# Reshaping a minibinder's interface with a Nocardia PemK/MazF toxin

The binder covers a patch of strands and loops, with a little helix at one edge, on a type II toxin-antitoxin system PemK/MazF family toxin from Nocardia. This surface mixes hydrophobic side chains with exposed backbone and basic residues, and the 83-residue minibinder meets it with three helices. Every structure and change in binding described here is predicted, not measured.

Target sequence: MSEPAVQGEIWTLRGIKNRVHTVVVLDSVPQVVRGGLIAVAMVIPAREAPNPRALLTVPITGTEDAVAVFRLGTFSAALFIEKVGMLDPATLDNVRMALRARFDL

Starting binder: SRVEEVVEAVRDQFAWFMLEAPEDVAEYLEGDIEEVLEEARQVAADLADVNGLSPEEKQRAIDRSADAVRDVIEEVKRRERAQ

At the start, binder F14, F17, Y28, V36 and E39 gather around target I16, while Q13, W16 and F17 in the binder's first helix cover target F75. Its third helix runs past target G35, L37, S76 and A78. Each mutant is compared with its parent, the best design so far. Below, residues belong to the binder unless marked as the target's.

## Y28M and D32L

Predicted affinity declines from the parent's with Y28M and D32L. In the parent, Y28 in helix 2 rests on target I16, and loop residue D32 grazes target K17. The mutant cannot be placed reliably on the target. Losing the ring may cost hydrophobic contact, but the effects of the two swaps cannot be separated.

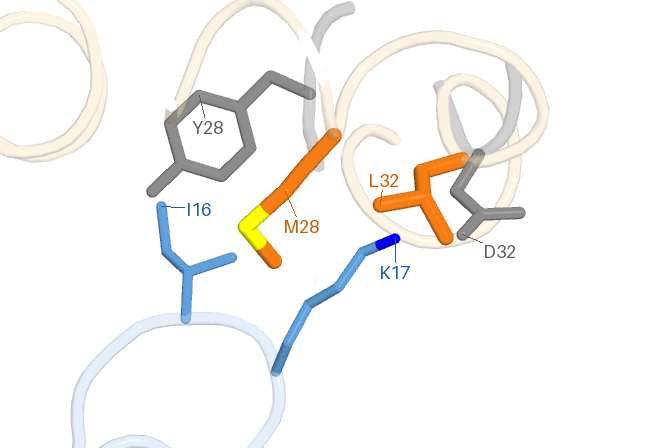
Y28M and D32L laid onto the parent's pose, with old side chains in gray, new ones in orange, and target I16 and K17 in blue. In every panel, a dashed line is a polar contact in that particular model; the description keeps to bonds found in a majority of the models.

## F14Y

Our model suggests that F14Y leaves recognition of the target about the same. Either ring in this helix 1 position lies against target I16, so the added hydroxyl seems tolerated without contributing much. The parent keeps F14.

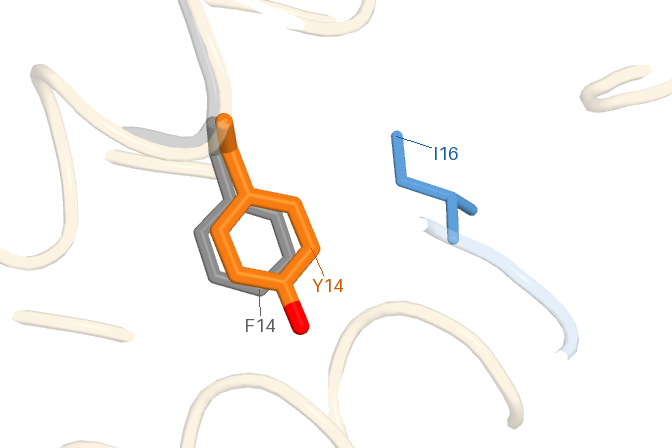
F14Y beside target I16.

## E27A

With E27A in place, the binder is predicted to underperform the parent. E27, in helix 2, only brushes target K17, yet the alanine mutant has no dependable pose. So light a contact hardly explains the result, though negative charge may be useful near this basic loop.

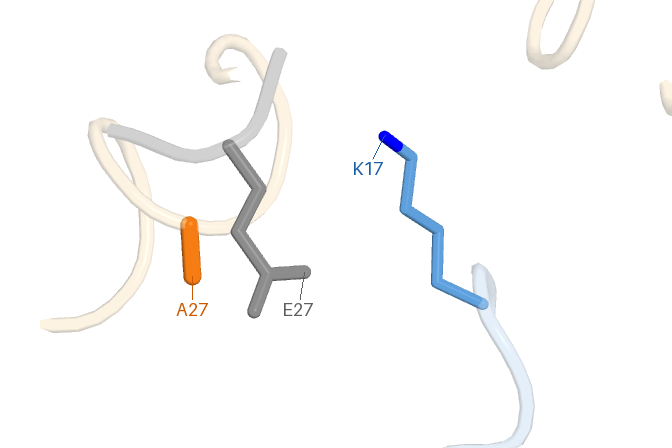
E27A laid onto the parent's pose, near target K17.

## E23F

Modeling suggests that E23F loosens binding relative to the parent. E23, also in helix 2, has no persistent contact with the target, and the mutant's placement is uncertain. The contacts offer no explanation, and the starting design remains the parent.

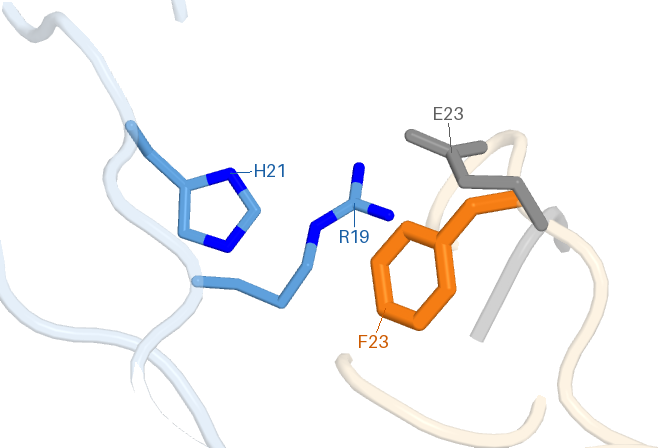
E23F with target R19 and H21.

## Q13M

Q13M is predicted to make the binder bind the target far better. The glutamine in helix 1 leans on target F75, whereas methionine reaches target R14, G15, I16 and L79. A flexible, nonpolar chain plausibly fits this space between strand and helix better than an amide that needs hydrogen-bond partners.

Helix 3 engages further too: D46 gains a salt bridge to target R14, and L47 and V50 settle against target A78. A9 gives up its contact with target L37. This mutant becomes the parent.

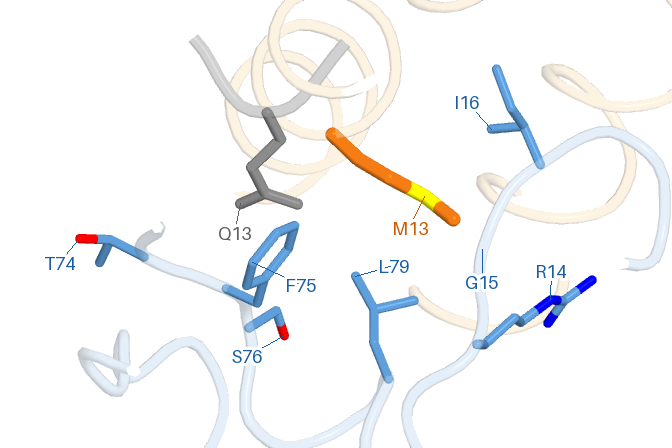
Q13M among target R14, G15, I16, F75 and L79.

## Y28R and L47Y

Computed affinity falls far below the parent's with Y28R and L47Y. Y28 lies against target I16 and K17 in the parent, and L47 against target A78, but the mutant finds no convincing pose. Arginine brings positive charge toward a basic loop, and tyrosine may be too bulky in the leucine's place. Either could be responsible.

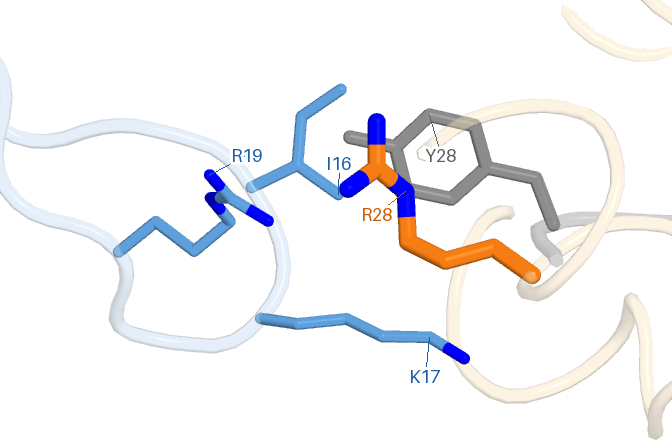
Y28R with target I16, K17 and R19.

## W16F and Q42R

Our model suggests that W16F and Q42R together enhance recognition of the target. W16, in helix 1, touches target M42, R71, L72, G73 and F75 and donates a hydrogen bond to the backbone of target L72. Phenylalanine gives up that bond and, in this model, the contact with target R71, but keeps the rest. In helix 3, residue 42 only skims target R14 as either glutamine or arginine.

The smaller ring may suit this largely nonpolar patch, although neither swap is tested alone. Both pass into the new parent.

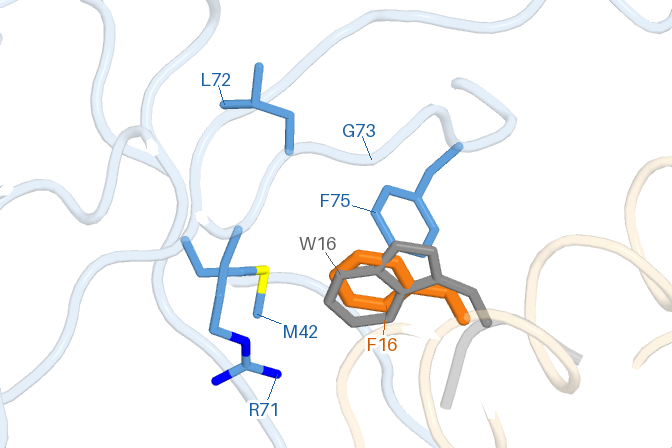
W16F against target M42, R71, L72, G73 and F75.

## A21W and E39I

Carrying A21W and E39I, the binder is expected to fall far short of the parent. A21, in the loop after helix 1, sits against target R71. E39, in helix 3, touches target I16 and hydrogen-bonds to the backbone of target K17. Isoleucine's side chain cannot make that bond, and tryptophan may crowd the loop, but with no reliable pose for the mutant both ideas remain conjecture.

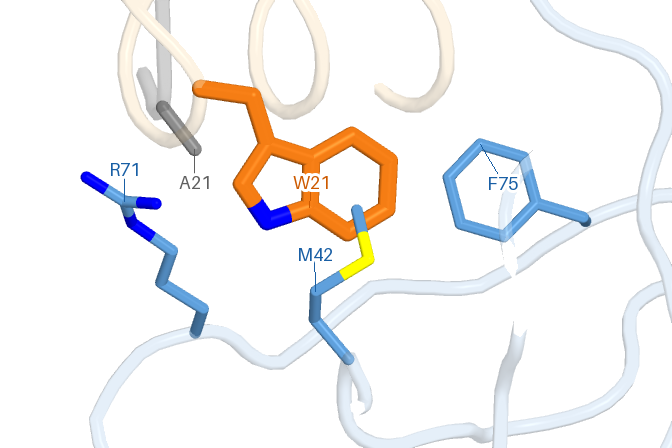
A21W with target M42, R71 and F75.

## A21V

The modeled complex suggests that A21V greatly loosens binding. Although larger than alanine, valine makes only glancing contact with target R71. Meanwhile E23 comes close to the like-charged target E48, and L47 moves from target A78 to target S76. The cost may come from these rearrangements in this particular parent more than from valine's size. A21 stays.

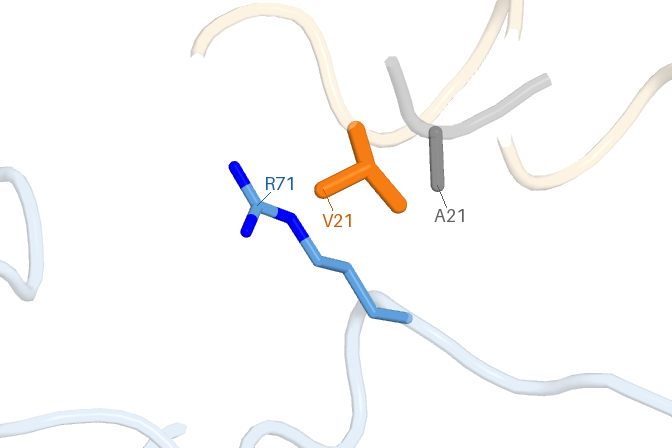
A21V beside target R71.

## N51W

N51W is predicted to make the binder bind far worse. N51, in helix 3, has no lasting target contact in the parent. Tryptophan finds one with target L37, but the binder shifts, and M13 leaves target R14, G15 and I16 for target F75 and S76. The new contact at the edge seems to come at the price of unseating the methionine.

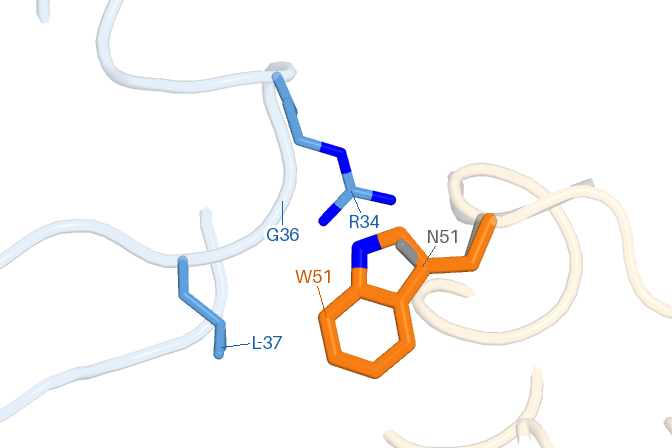
N51W near target R34, G36 and L37, with the parent laid onto the mutant's pose.

## D12R and D24E

Predicted affinity improves on the parent's with D12R and D24E. In helix 1, D12 scarcely reaches target L37, whereas arginine lies along it and hydrogen-bonds to target T74. In helix 2, glutamate preserves the salt bridge that D24 makes with target R19. Elsewhere, F16 loses touch with target L72, and A21 with target R71.

The arginine's added contacts are an appealing explanation, but the longer acid could contribute as well. Both swaps are carried forward.

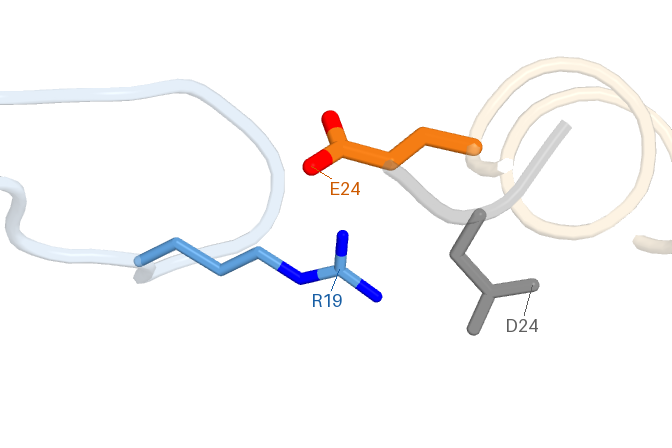
D24E beside target R19.

## F17L and M18H

Our model suggests that F17L with M18H severely hinders recognition of the target. In the parent's first helix, F17 spans target G15, I16, H21 and F75, and M18 adds to the cover on target I16. No trustworthy pose emerges for the mutant. Leucine may be unable to span what the ring does, and histidine puts a more polar group beside a hydrophobic side chain.

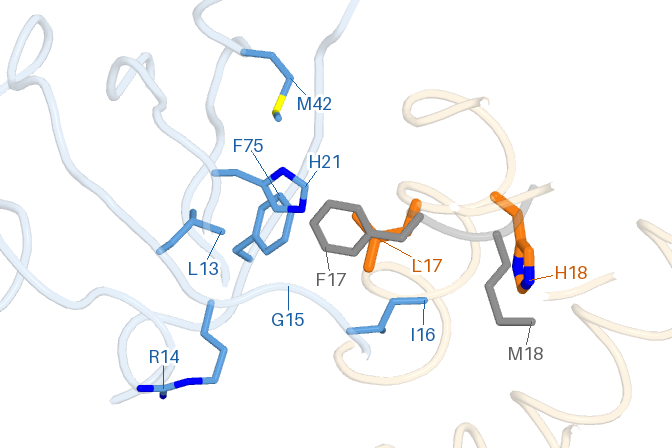
F17L and M18H with target G15, I16, H21 and F75.

## F16W and A21Y

With F16W and A21Y in place, the binder is predicted to trail the parent by a wide margin. Tryptophan recovers its hydrogen bond to the backbone of target L72, tyrosine reaches target R71 where alanine does not, and E20 gains a salt bridge to that same arginine. However, M18 loses target I16, and E27 loses the salt bridge it makes to target R19 in the parent. The gains around target R71 apparently fail to offset these losses.

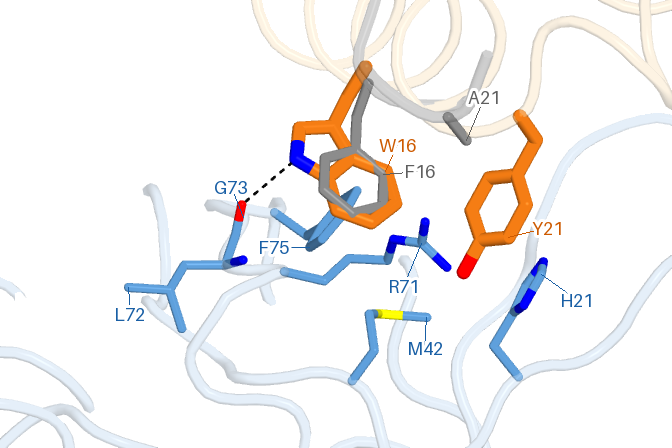
F16W and A21Y with target M42, R71, L72 and F75.

## F14I and E39K

Modeling suggests that F14I and E39K leave binding much looser than the parent's. Both original residues touch target I16, and the mutant has no well-defined placement. Isoleucine lacks the ring's reach, while lysine reverses a charge beside the basic loop and cannot accept a hydrogen bond from the backbone of target K17 as glutamate can. Either change, or both, may matter.

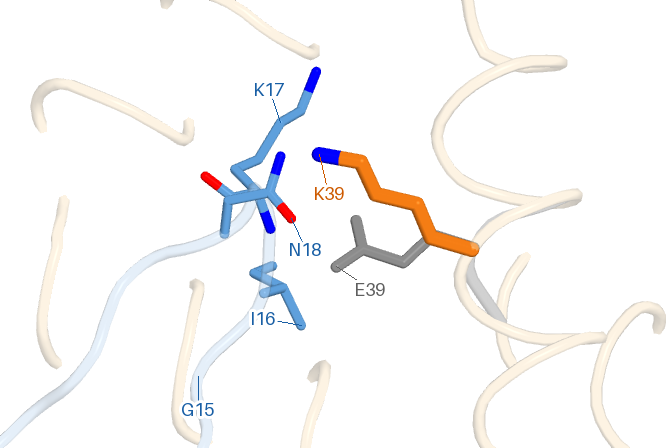
E39K laid onto the parent's pose, by target G15, I16, K17 and N18.

## F16Y and E39Y

F16Y and E39Y are expected to make the binder bind far worse. The first adds a hydroxyl to the ring that rests on target M42, R71, G73 and F75. The second replaces the carboxylate at the backbone of target K17 with a bulky ring. The mutant's pose is unresolved. Isoleucine, lysine and tyrosine at position 39 all accompany large predicted losses, which points to the glutamate, though each comes with a second swap.

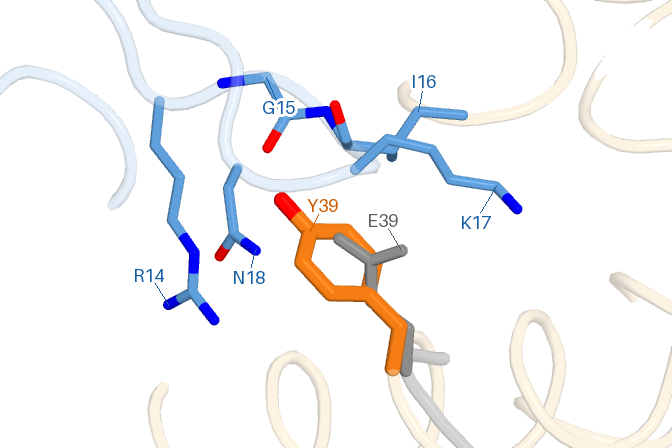
E39Y laid onto the parent's pose, along target R14 through N18.

## Y28E and D46W

Computed affinity drops below the parent's with Y28E and D46W. E28 gives up the tyrosine's contact with target I16, but still touches target K17, hydrogen-bonds to it through its own backbone, and forms a salt bridge with target R19. W46 trades the aspartate's salt bridge to target R14 for packing against target R14, A78 and L79.

E24 exchanges its salt bridge to target R19 for a backbone hydrogen bond. F16 and A21 regain target L72 and R71, respectively, while M13 loses target R14 and M18 loses target I16. Less cover on that isoleucine and the broken ion pairs may outweigh the new contacts.

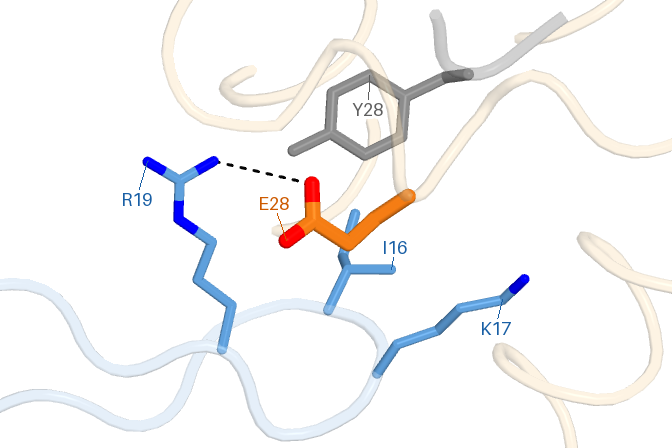
Y28E near target I16, K17 and R19, with the parent laid onto the mutant's pose.

## R12N and M13Q

Our model suggests that R12N and M13Q strongly impair recognition of the target. The shorter asparagine loses the arginine's contacts with target L37 and T74. Glutamine returns to target F75, vacating the methionine's site. L47 also loses target A78, while F16 regains target L72. This agrees with the large predicted gain from Q13M alone, although R12N may share in the loss.

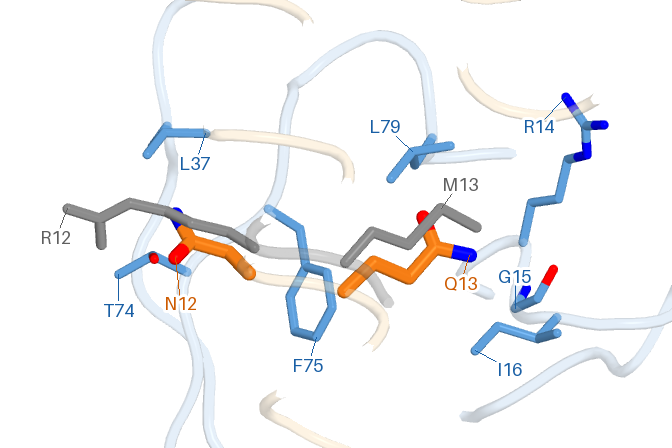
M13Q and R12N with target R14, I16, L37, T74, F75 and L79.

## A21V in the parent carrying R12 and E24

With A21V in place, the binder is now predicted to roughly match the parent. Here alanine has no stable target contact, and valine reaches target R71. F16 regains target L72, and E24 adds packing against target R19, with no clear net benefit, so the parent is retained. The same swap is very costly before D12R and D24E, which suggests that its effect depends on the surrounding residues.

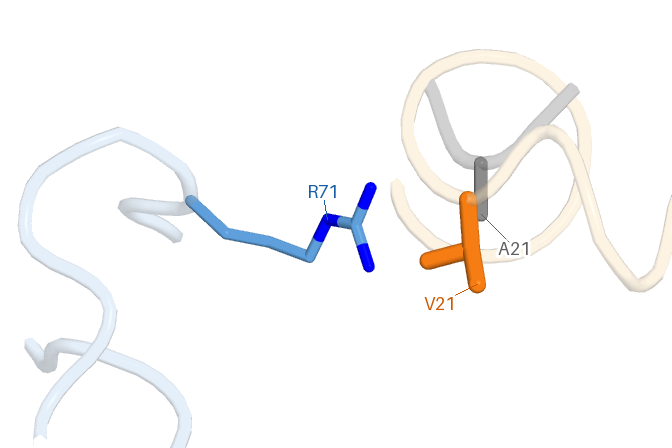
A21V next to target R71.

## The resulting binder

The best design carries D12R, Q13M, W16F, D24E and Q42R. It is predicted to bind far better than the starting design, and its interface is modeled with confidence.

Final binder: SRVEEVVEAVRRMFAFFMLEAPEEVAEYLEGDIEEVLEEARRVAADLADVNGLSPEEKQRAIDRSADAVRDVIEEVKRRERAQ

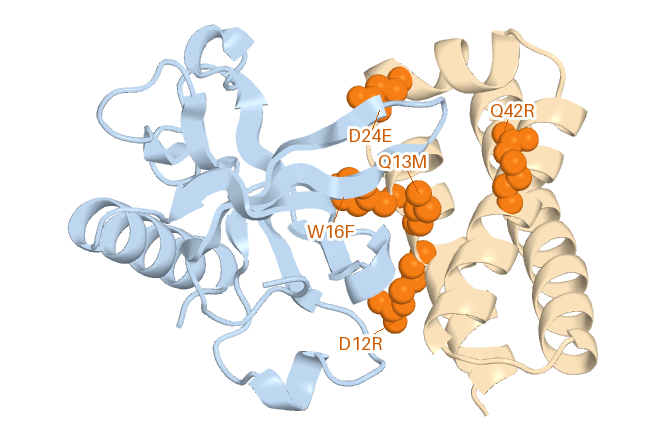
The whole final complex, with the target in pale blue, the binder in pale orange and the side chains that differ from the start as orange spheres.

## What this target wants from a binder

The predictions favor a largely hydrophobic face on helix 1. The clearest preference is for methionine over glutamine at position 13, reaching target R14, G15, I16 and L79. Phenylalanines at 16 and 17 cover target F75, while F14, F17, M18 and Y28 surround target I16, with tyrosine serving about as well at 14. R12 adds a long side chain that can lie on target L37 and hydrogen-bond to target T74, and the aliphatic L47 and V50 cover target A78.

Around this core, the models favor acids: E24 and E27 for target R19, D46 for target R14, and E39 for the backbone of target K17. Many of these preferences rest on paired swaps, so they are less certain than the one at position 13.

The predictions argue against removing those acids or E23, adding positive charge beside the target's K17 loop, or thinning the cover on target I16. Large aromatics at positions 21, 46, 47 and 51 appear only in mutants with weaker predicted binding, and new contacts at the rim seem a poor trade whenever they disturb those at the center.